Q: What is the target?

A: It is a putative anti-sigma factor antagonist from Terriglobia, and the binder is a 126-residue nanobody.

Q: Here is the target sequence: MLMEISHTEIAPATAVVTLTGKLMMGPESAQIVNLVDDLMQRGKRIIVFDMGGVTAIDSTGIGRFIYTYNKLAGAGGDMRMAGATGHVFQTFKVSLLDKVFRFFPSVEDAVSAA

And here is the starting nanobody: QVQLQESGGGLVAAGGSLRLSCAASGNTSSIYATGWYRQAPGKERELVASISRDGSTDYADSVKGRFTISRDNAKNTVYLAMASLKPEDTAVYYCAALSIPLGPGFDPWRYIESYWGQGTQVTVSS

The predicted pose of the binder on its target:
Amino acid sequence: MLMEISHTEIAPATAVVTLTGKLMMGPESAQIVNLVDDLMQRGKRIIVFDMGGVTAIDSTGIGRFIYTYNKLAGAGGDMRMAGATGHVFQTFKVSLLDKVFRFFPSVEDAVSAA
Amino acid sequence: QVQLQESGGGLVAAGGSLRLSCAASGNTSSIYATGWYRQAPGKERELVASISRDGSTDYADSVKGRFTISRDNAKNTVYLAMASLKPEDTAVYYCAALSIPLGPGFDPWRYIESYWGQGTQVTVSS
Repeated sequence: MLMEISHTEIAPATAVVTLTGKLMMGPESAQIVNLVDDLMQRGKRIIVFDMGGVTAIDSTGIGRFIYTYNKLAGAGGDMRMAGATGHVFQTFKVSLLDKVFRFFPSVEDAVSAA
Repeated sequence: QVQLQESGGGLVAAGGSLRLSCAASGNTSSIYATGWYRQAPGKERELVASISRDGSTDYADSVKGRFTISRDNAKNTVYLAMASLKPEDTAVYYCAALSIPLGPGFDPWRYIESYWGQGTQVTVSS
């Protein structure tokens, strides 16, 4: 299944990026980095990833979130992960990234967080 | 740039206790989290316990209430205190550290790095 990416921009500085499918090595997952760069150039500093539709993730997919985390942190922004459950969340947890990234049960919770 | 050395494993009777140590050296200020993992013969490696830079901890359900992870920052050492040991706890235990080297010369393309110890055997006899 191909990964699909969409986004919604929320004033003043928040974007929600919706990911569906498998976040694995390939041109589709590389688009995450390009989208993040574009959103930050447009002034977004809070990026919420809606992970509810993600069915699998590998080390390349995790690398996209490491890049995003580092870039937002350097700009005074915040990366938020919404809706990651099951084996997808466990992949982050086994790598200890649950200690670094912010995880929320829902997009609504992530958007309203301080 | 982080080296980890486990110690404290050995043979212990069921119901007994052991304390494992994970001593870190090198660029220890970059460590964001440390985890204890175990691998029994024929099984996948599993995360047993973790401790973050801010002191928060997590445990696998199978060890909750029996194992305690802690950290001594002055010694750059993370401990796993294991009590009420069962034969099912028999495994090679590994520590791993998650490192994020942030600071001057920050590069968003750098991956978060994991460093692993060599492992220490814990054997629980009935």

Where do they meet?

A: The structures and binding outcomes here are all computed predictions, not measurements. Numbering runs sequentially along each chain. The nanobody covers target Leu96, Leu97 and Val100, a hydrophobic patch with Asp98 and Lys99 beside it, while its CDR3 loop reaches the helix bearing target Ile66 and Asn70. Each trial mutates the template, the best design so far.

Q: Is D107T expected to enhance or reduce affinity?

A: It is expected to do neither. Asp107 in CDR3 has no stable contact with the target, nor does threonine, so the charge seems dispensable. The template stays, as it does after any tie.

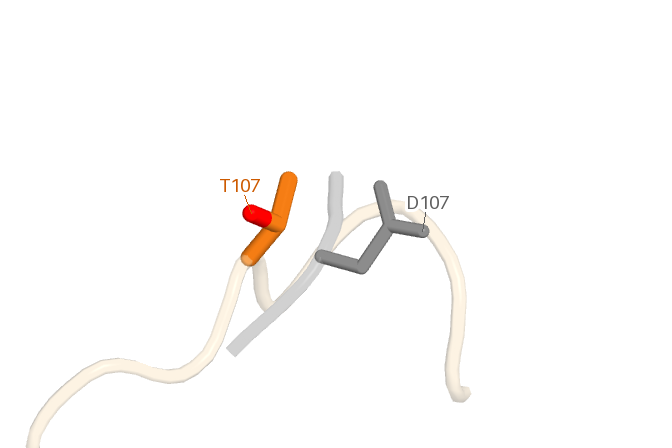
D107T, with the old side chain gray and the new one orange; target residues, blue elsewhere, are too distant to be drawn. In every panel, a dashed line is a polar contact in that particular model; only those that persist from model to model count as bonds in the text.

Q: Would ordering A33M/G35I/F106L give me a better binder?

A: No, a far worse one is predicted, with no reliable bound pose. In the template, binder Ala33 rests against target Leu96 and Lys99, Gly35 grazes target Leu96, and Phe106 meets target Asn70. Larger side chains at 33 and 35 may crowd the patch, but the mutations' effects cannot be separated.

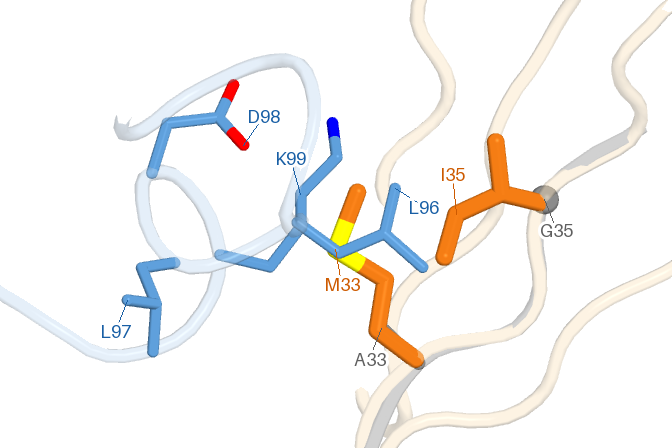
A33M and G35I, overlaid on the template's pose, with target Leu96, Leu97, Asp98 and Lys99.

Q: Is it fair to say that S52L outperforms the template?

A: No, it is predicted to underperform badly. Ser52 in CDR2 lies against target Lys99, and with leucine the nanobody cannot be placed confidently. A bulky hydrophobic group probably fits poorly where a small polar one meets the lysine.

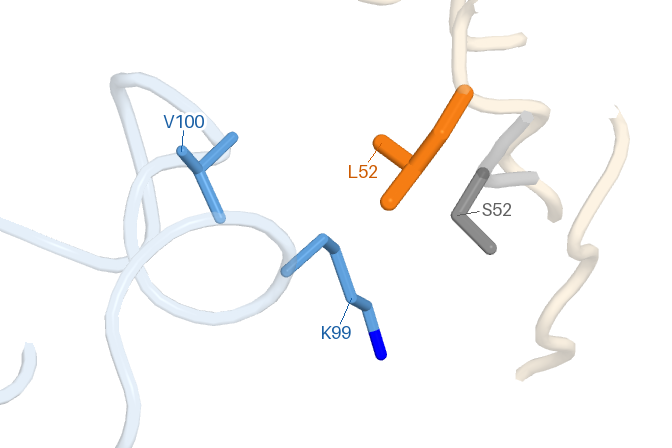
S52L beside target Lys99 and Val100.

Q: Say what S50A/L102N/Y111F does to the interaction.

A: It loosens the modelled interaction greatly, leaving the pose uncertain. Originally, binder Ser50 brushes target Leu96 and Lys99, Leu102 brushes target Asn70, and Tyr111 sits on target Gly63. These modest contacts do not explain so large a loss.

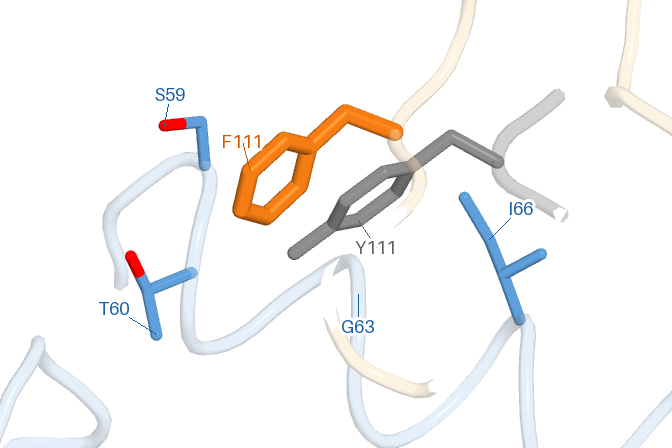
Y111F with target Ser59, Thr60, Gly63 and Ile66.

Q: Does F106Y/Y111F leave the target bound more firmly?

A: No, about as firmly, by prediction. Binder residue 106 shifts from target Asn70 to Gly74, residue 111 leaves target Gly63 to skim Asn70, and binder Leu98 gains target Val100. Since Y111F is tolerated here, S50A or L102N is the likelier cause of the previous loss.

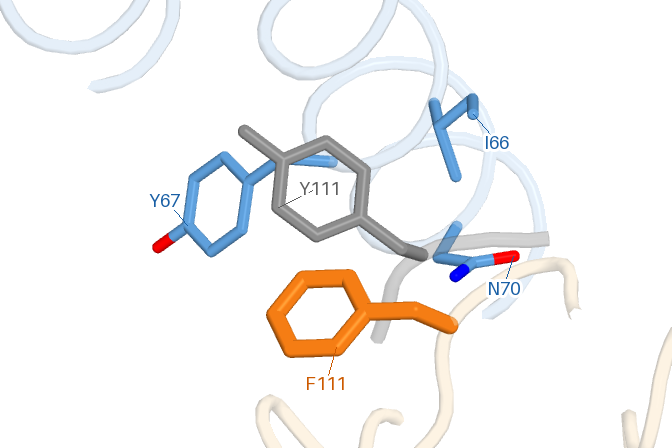
Y111F with target Ile66, Tyr67 and Asn70, the old binder overlaid on the new pose.

Q: Does binding survive W109E intact?

A: Yes, predicted binding holds. Binder Trp109 lies against target Val33 and Tyr67, whereas glutamate only grazes target Arg64 and Tyr67. Binder Tyr111 picks up target Ile66 and Asn70, which may offset the loss of the large ring.

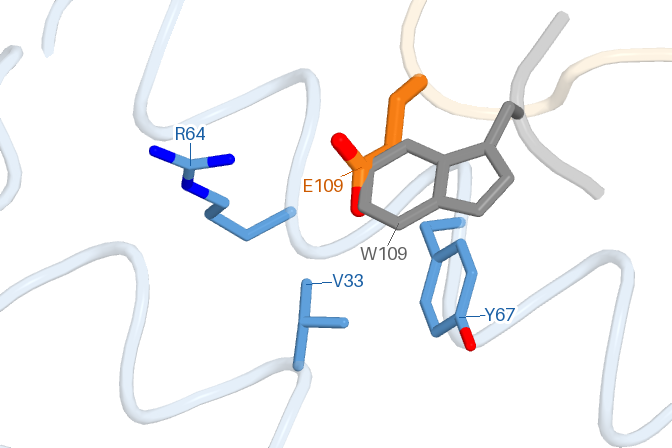
W109E near target Val33, Arg64 and Tyr67.

Q: Should D54S/I112S raise or lower affinity?

A: Neither is expected. Binder position 54 has no lasting contact either way. Binder Ile112 touches target Ile66 and Leu97, and serine keeps only the former, suggesting that hydrophobic bulk here adds little.

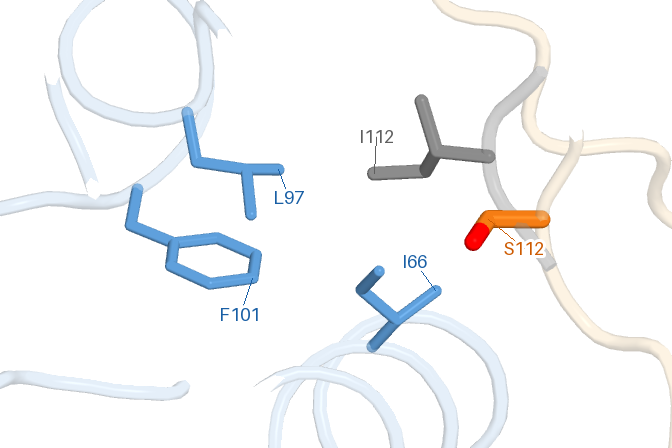
I112S with target Ile66, Leu97 and Phe101.

Q: Would R110P/Y111G be a better binder to order?

A: No, the prediction is an equivalent one. Binder Arg110 makes a backbone hydrogen bond to target Asn70, which proline merely brushes, and Gly111 loses the contact with target Gly63. This stretch of CDR3 appears to carry little of the interface.

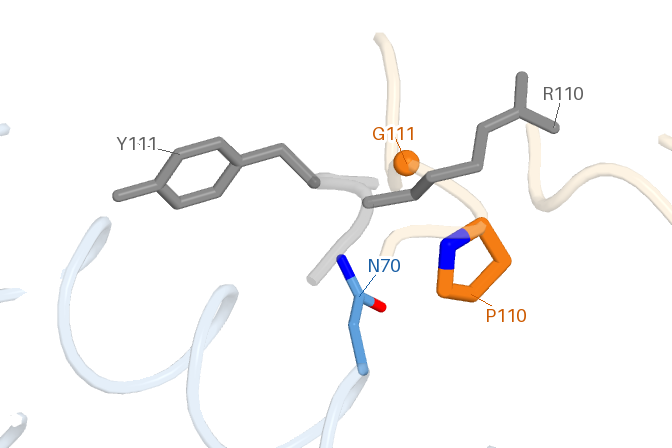
R110P/Y111G with target Asn70, the old binder overlaid on the new pose.

Q: Does A33F/Y111N outperform the template?

A: No, its computed binding falls far short, and no dependable pose emerges. Binder position 111, by target Gly63, already tolerates phenylalanine and glycine. Suspicion therefore falls on position 33, where a ring may not fit the space alanine fills against target Leu96 and Lys99.

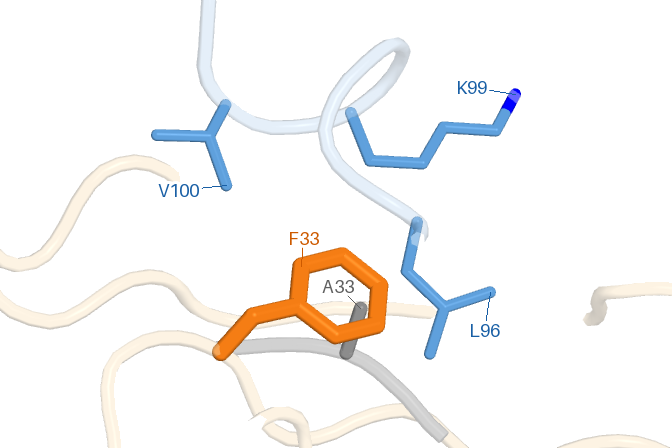
A33F with target Leu96, Lys99 and Val100.

Q: What does A33I/L98T/P108D do to the interaction?

A: It is predicted to loosen it severely, with no trustworthy pose. Besides enlarging Ala33, it replaces binder Leu98, which covers target Leu96 and Leu97, with a smaller polar residue, and puts a charge where Pro108 meets target Tyr67 and Lys71. Any could hurt, though every variant enlarging Ala33 fares badly.

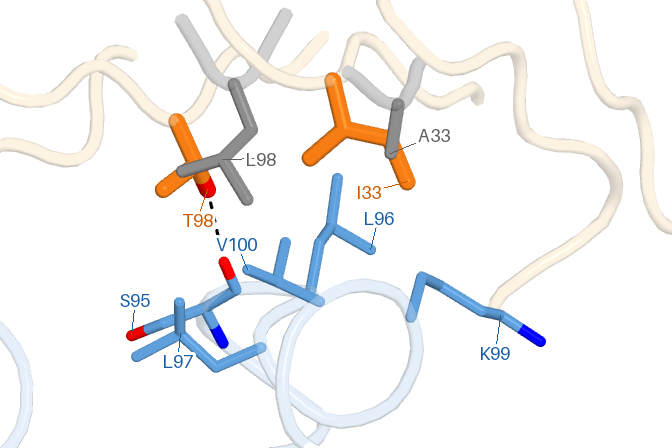
L98T and A33I with target Ser95, Leu96, Leu97, Lys99 and Val100.

Q: Is the target held more firmly with L98F/F106M/Y111L?

A: No, about equally in the prediction. Binder Phe98 keeps target Leu96 and trades Leu97 for Ser95. Binder Met106 disengages, and residue 111 moves to target Ser59. Binder Ile100 loses target Val100, while Tyr32 gains target Leu96, Leu97 and a hydrogen bond to the Ser95 backbone. The patch stays covered, which may explain the tie.

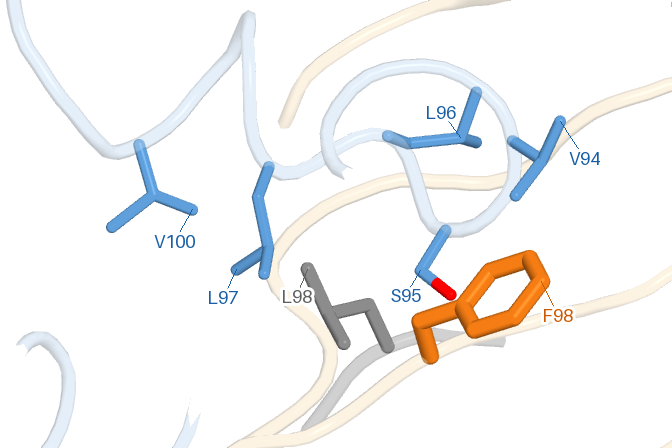
L98F with target Val94, Ser95, Leu96, Leu97 and Val100.

Q: Does binding come through S56Y/D58R intact?

A: No, modelled binding weakens sharply and the pose becomes unreliable. Binder Ser56 skims target Lys99, and Asp58 sits near the like-charged target Asp98. Reversing that charge might seem helpful, but target Lys93 and Lys99 could repel arginine. Added bulk at either position may also matter.

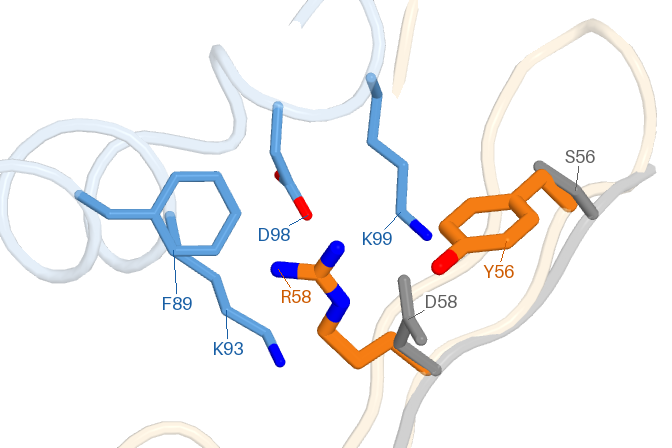
D58R and S56Y, overlaid on the template's pose, with target Phe89, Lys93, Asp98 and Lys99.

Q: Is S56I/W109F expected to be affinity-enhancing or affinity-reducing?

A: Expected to be neither. Binder Ile56 grazes target Lys99 as serine does, and residue 109 moves from target Val33 and Tyr67 to Gly63 and Arg64. Position 56 accepts some bulk, pointing tentatively to D58R in the previous trial.

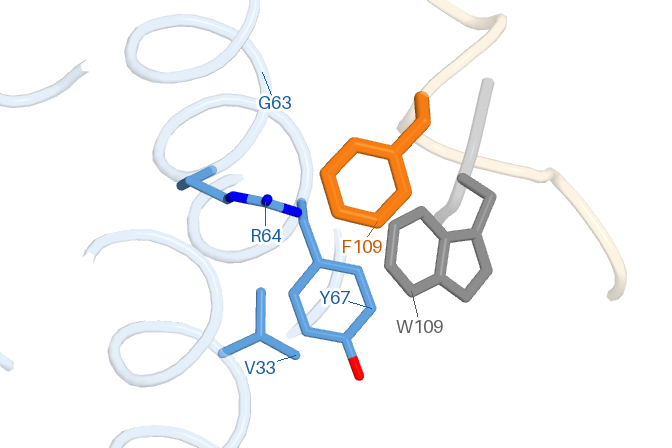
W109F with target Val33, Gly63, Arg64 and Tyr67, the old binder overlaid on the new pose.

Q: Would ordering I112R give me a better binder than I have now?

A: Yes, a better one is predicted, and it becomes the template. Arginine gives up isoleucine's contacts with target Ile66 and Leu97 and finds no steady partner. However, binder Pro101 gains a backbone hydrogen bond to target Asn70, and Trp109 meets target Arg64. The benefit seems indirect, perhaps from CDR3 settling differently.

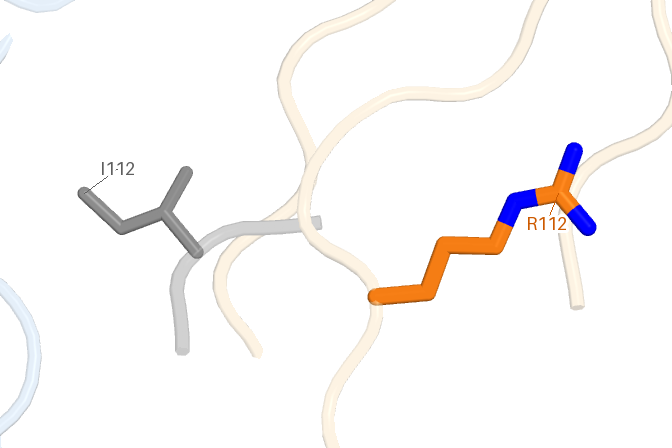
I112R, the old binder overlaid on the new pose, with no target residue near enough to draw.

Q: Can I say that D58Y outperforms this template?

A: No, it is predicted to underperform by a wide margin, with no convincing pose. In this template, binder Asp58 forms salt bridges with target Lys93 and Lys99. Neutral, bulky tyrosine cannot make them, and their attraction probably outweighs the repulsion from target Asp98.

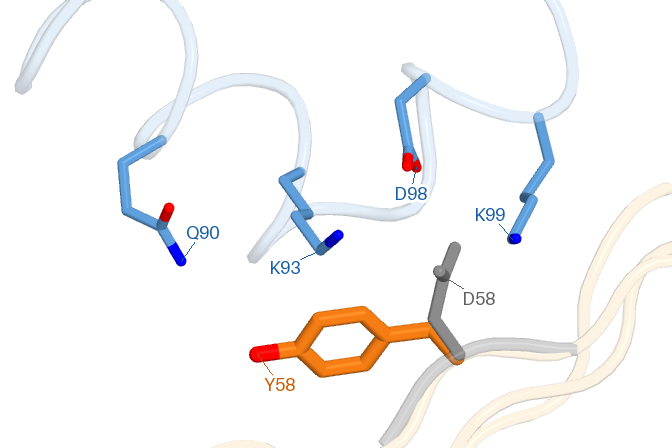
D58Y, overlaid on the template's pose, with target Gln90, Lys93, Asp98 and Lys99.

Q: Say what Y32N/W109S does to the interaction.

A: It tightens the predicted interaction, and both mutations join I112R in the template. Binder Asn32 keeps tyrosine's contact with target Val100, Ser109 lets go of target Arg64, and framework Leu47 gains target Lys93. Shedding two large rings may let the nanobody seat better, but neither mutation can be credited alone.

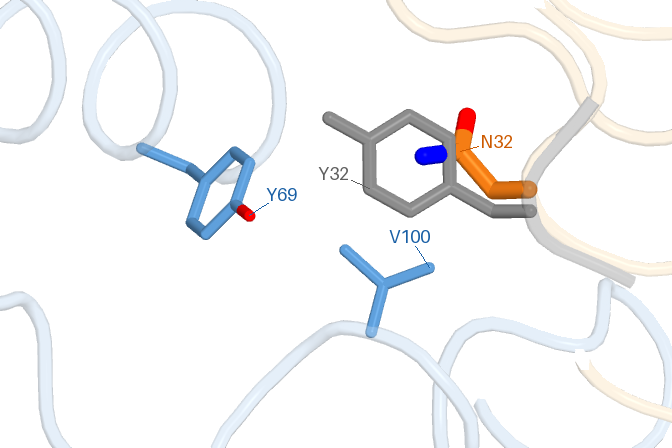
Y32N with target Tyr69 and Val100.

Q: Does N32D leave the target more firmly bound?

A: No, just as firmly in the prediction, so Asn32 stays. The two side chains are similar in size and both rest on target Val100, with the charge apparently making little difference.

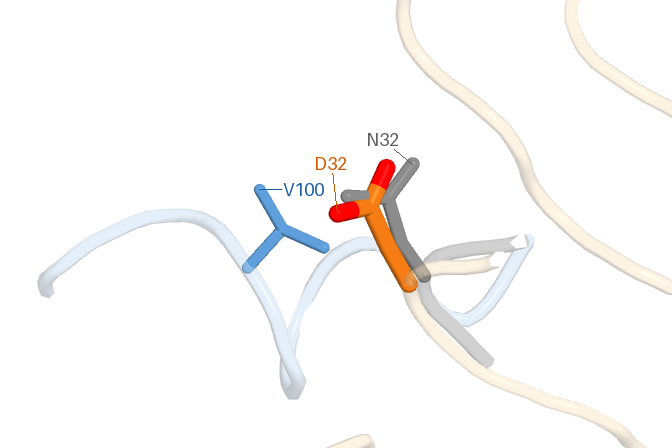
N32D beside target Val100.

Q: Does binding survive I100Y/P108Y/E113M?

A: No, computed binding weakens greatly and the placement becomes doubtful. All three template residues touch one helix: Ile100 at target Ile66 and Tyr69, Pro108 at target Tyr67, and Glu113 at target Ile66. The tyrosines may crowd it, or losing proline may reshape the loop, but no cause is isolated.

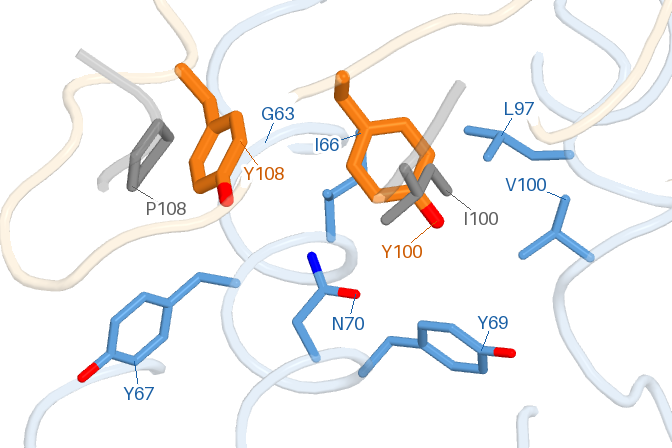
I100Y and P108Y with target residues including Ile66, Tyr67, Tyr69 and Asn70.

Q: Is T34V/I100L/L102P expected to enhance or reduce affinity?

A: It is expected to enhance it, and all three are kept. Binder Leu100 meets target Tyr69 and Val100, where isoleucine meets Ile66 and Tyr69. Like their predecessors, binder Val34 grazes target Leu96 and Pro102 lies on target Asn70. Binder Pro101 swaps its hydrogen bond to that asparagine for packing, and binder Phe106 leaves it. Adjacent prolines may stiffen the loop and leucine may fit better, though the individual contributions are unknown.

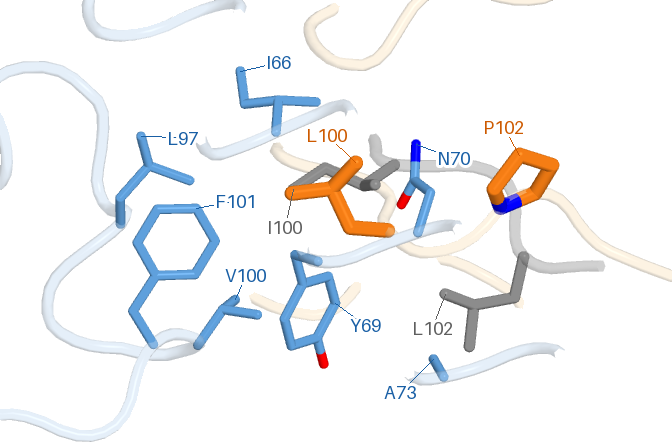
I100L and L102P with target residues including Ile66, Tyr69, Asn70 and Val100.

Q: Which design is best overall?

A: The one carrying Y32N/T34V/I100L/L102P/W109S/I112R. It is predicted to bind far better than the start, with moderate confidence in its interface. Its sequence is: QVQLQESGGGLVAAGGSLRLSCAASGNTSSINAVGWYRQAPGKERELVASISRDGSTDYADSVKGRFTISRDNAKNTVYLAMASLKPEDTAVYYCAALSLPPGPGFDPSRYRESYWGQGTQVTVSS

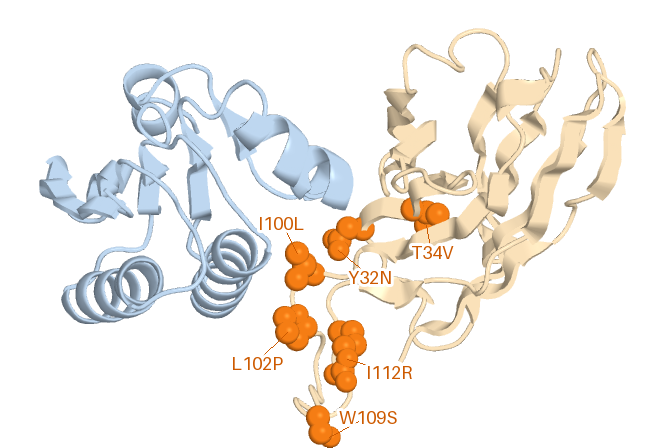
The final complex, with the target pale blue, the binder pale orange and side chains that differ from the start as orange spheres.

Q: What does this target want from a binder?

A: The predictions favor close hydrophobic cover of target Leu96, Leu97 and Val100. Binder Leu98 spans all three, supported by Ala33, Leu47 and Asn32, while framework Tyr37 hydrogen-bonds to the backbone of target Val94. Along the neighboring helix, they favor an aliphatic residue at binder 100 against target Tyr69, with Pro101 and Pro102 around target Asn70 and Glu113 against target Ile66.

They also favor small side chains at binder 33 and 52, beside target Lys99, and aspartate at 58 to pair with target Lys93. Binder positions 107 and 109 to 111 tolerate varied chemistry, and 112 does better as an arginine with no steady contact. The changes to avoid are bulk at 52, probably bulk at 33, and replacing the acid at 58.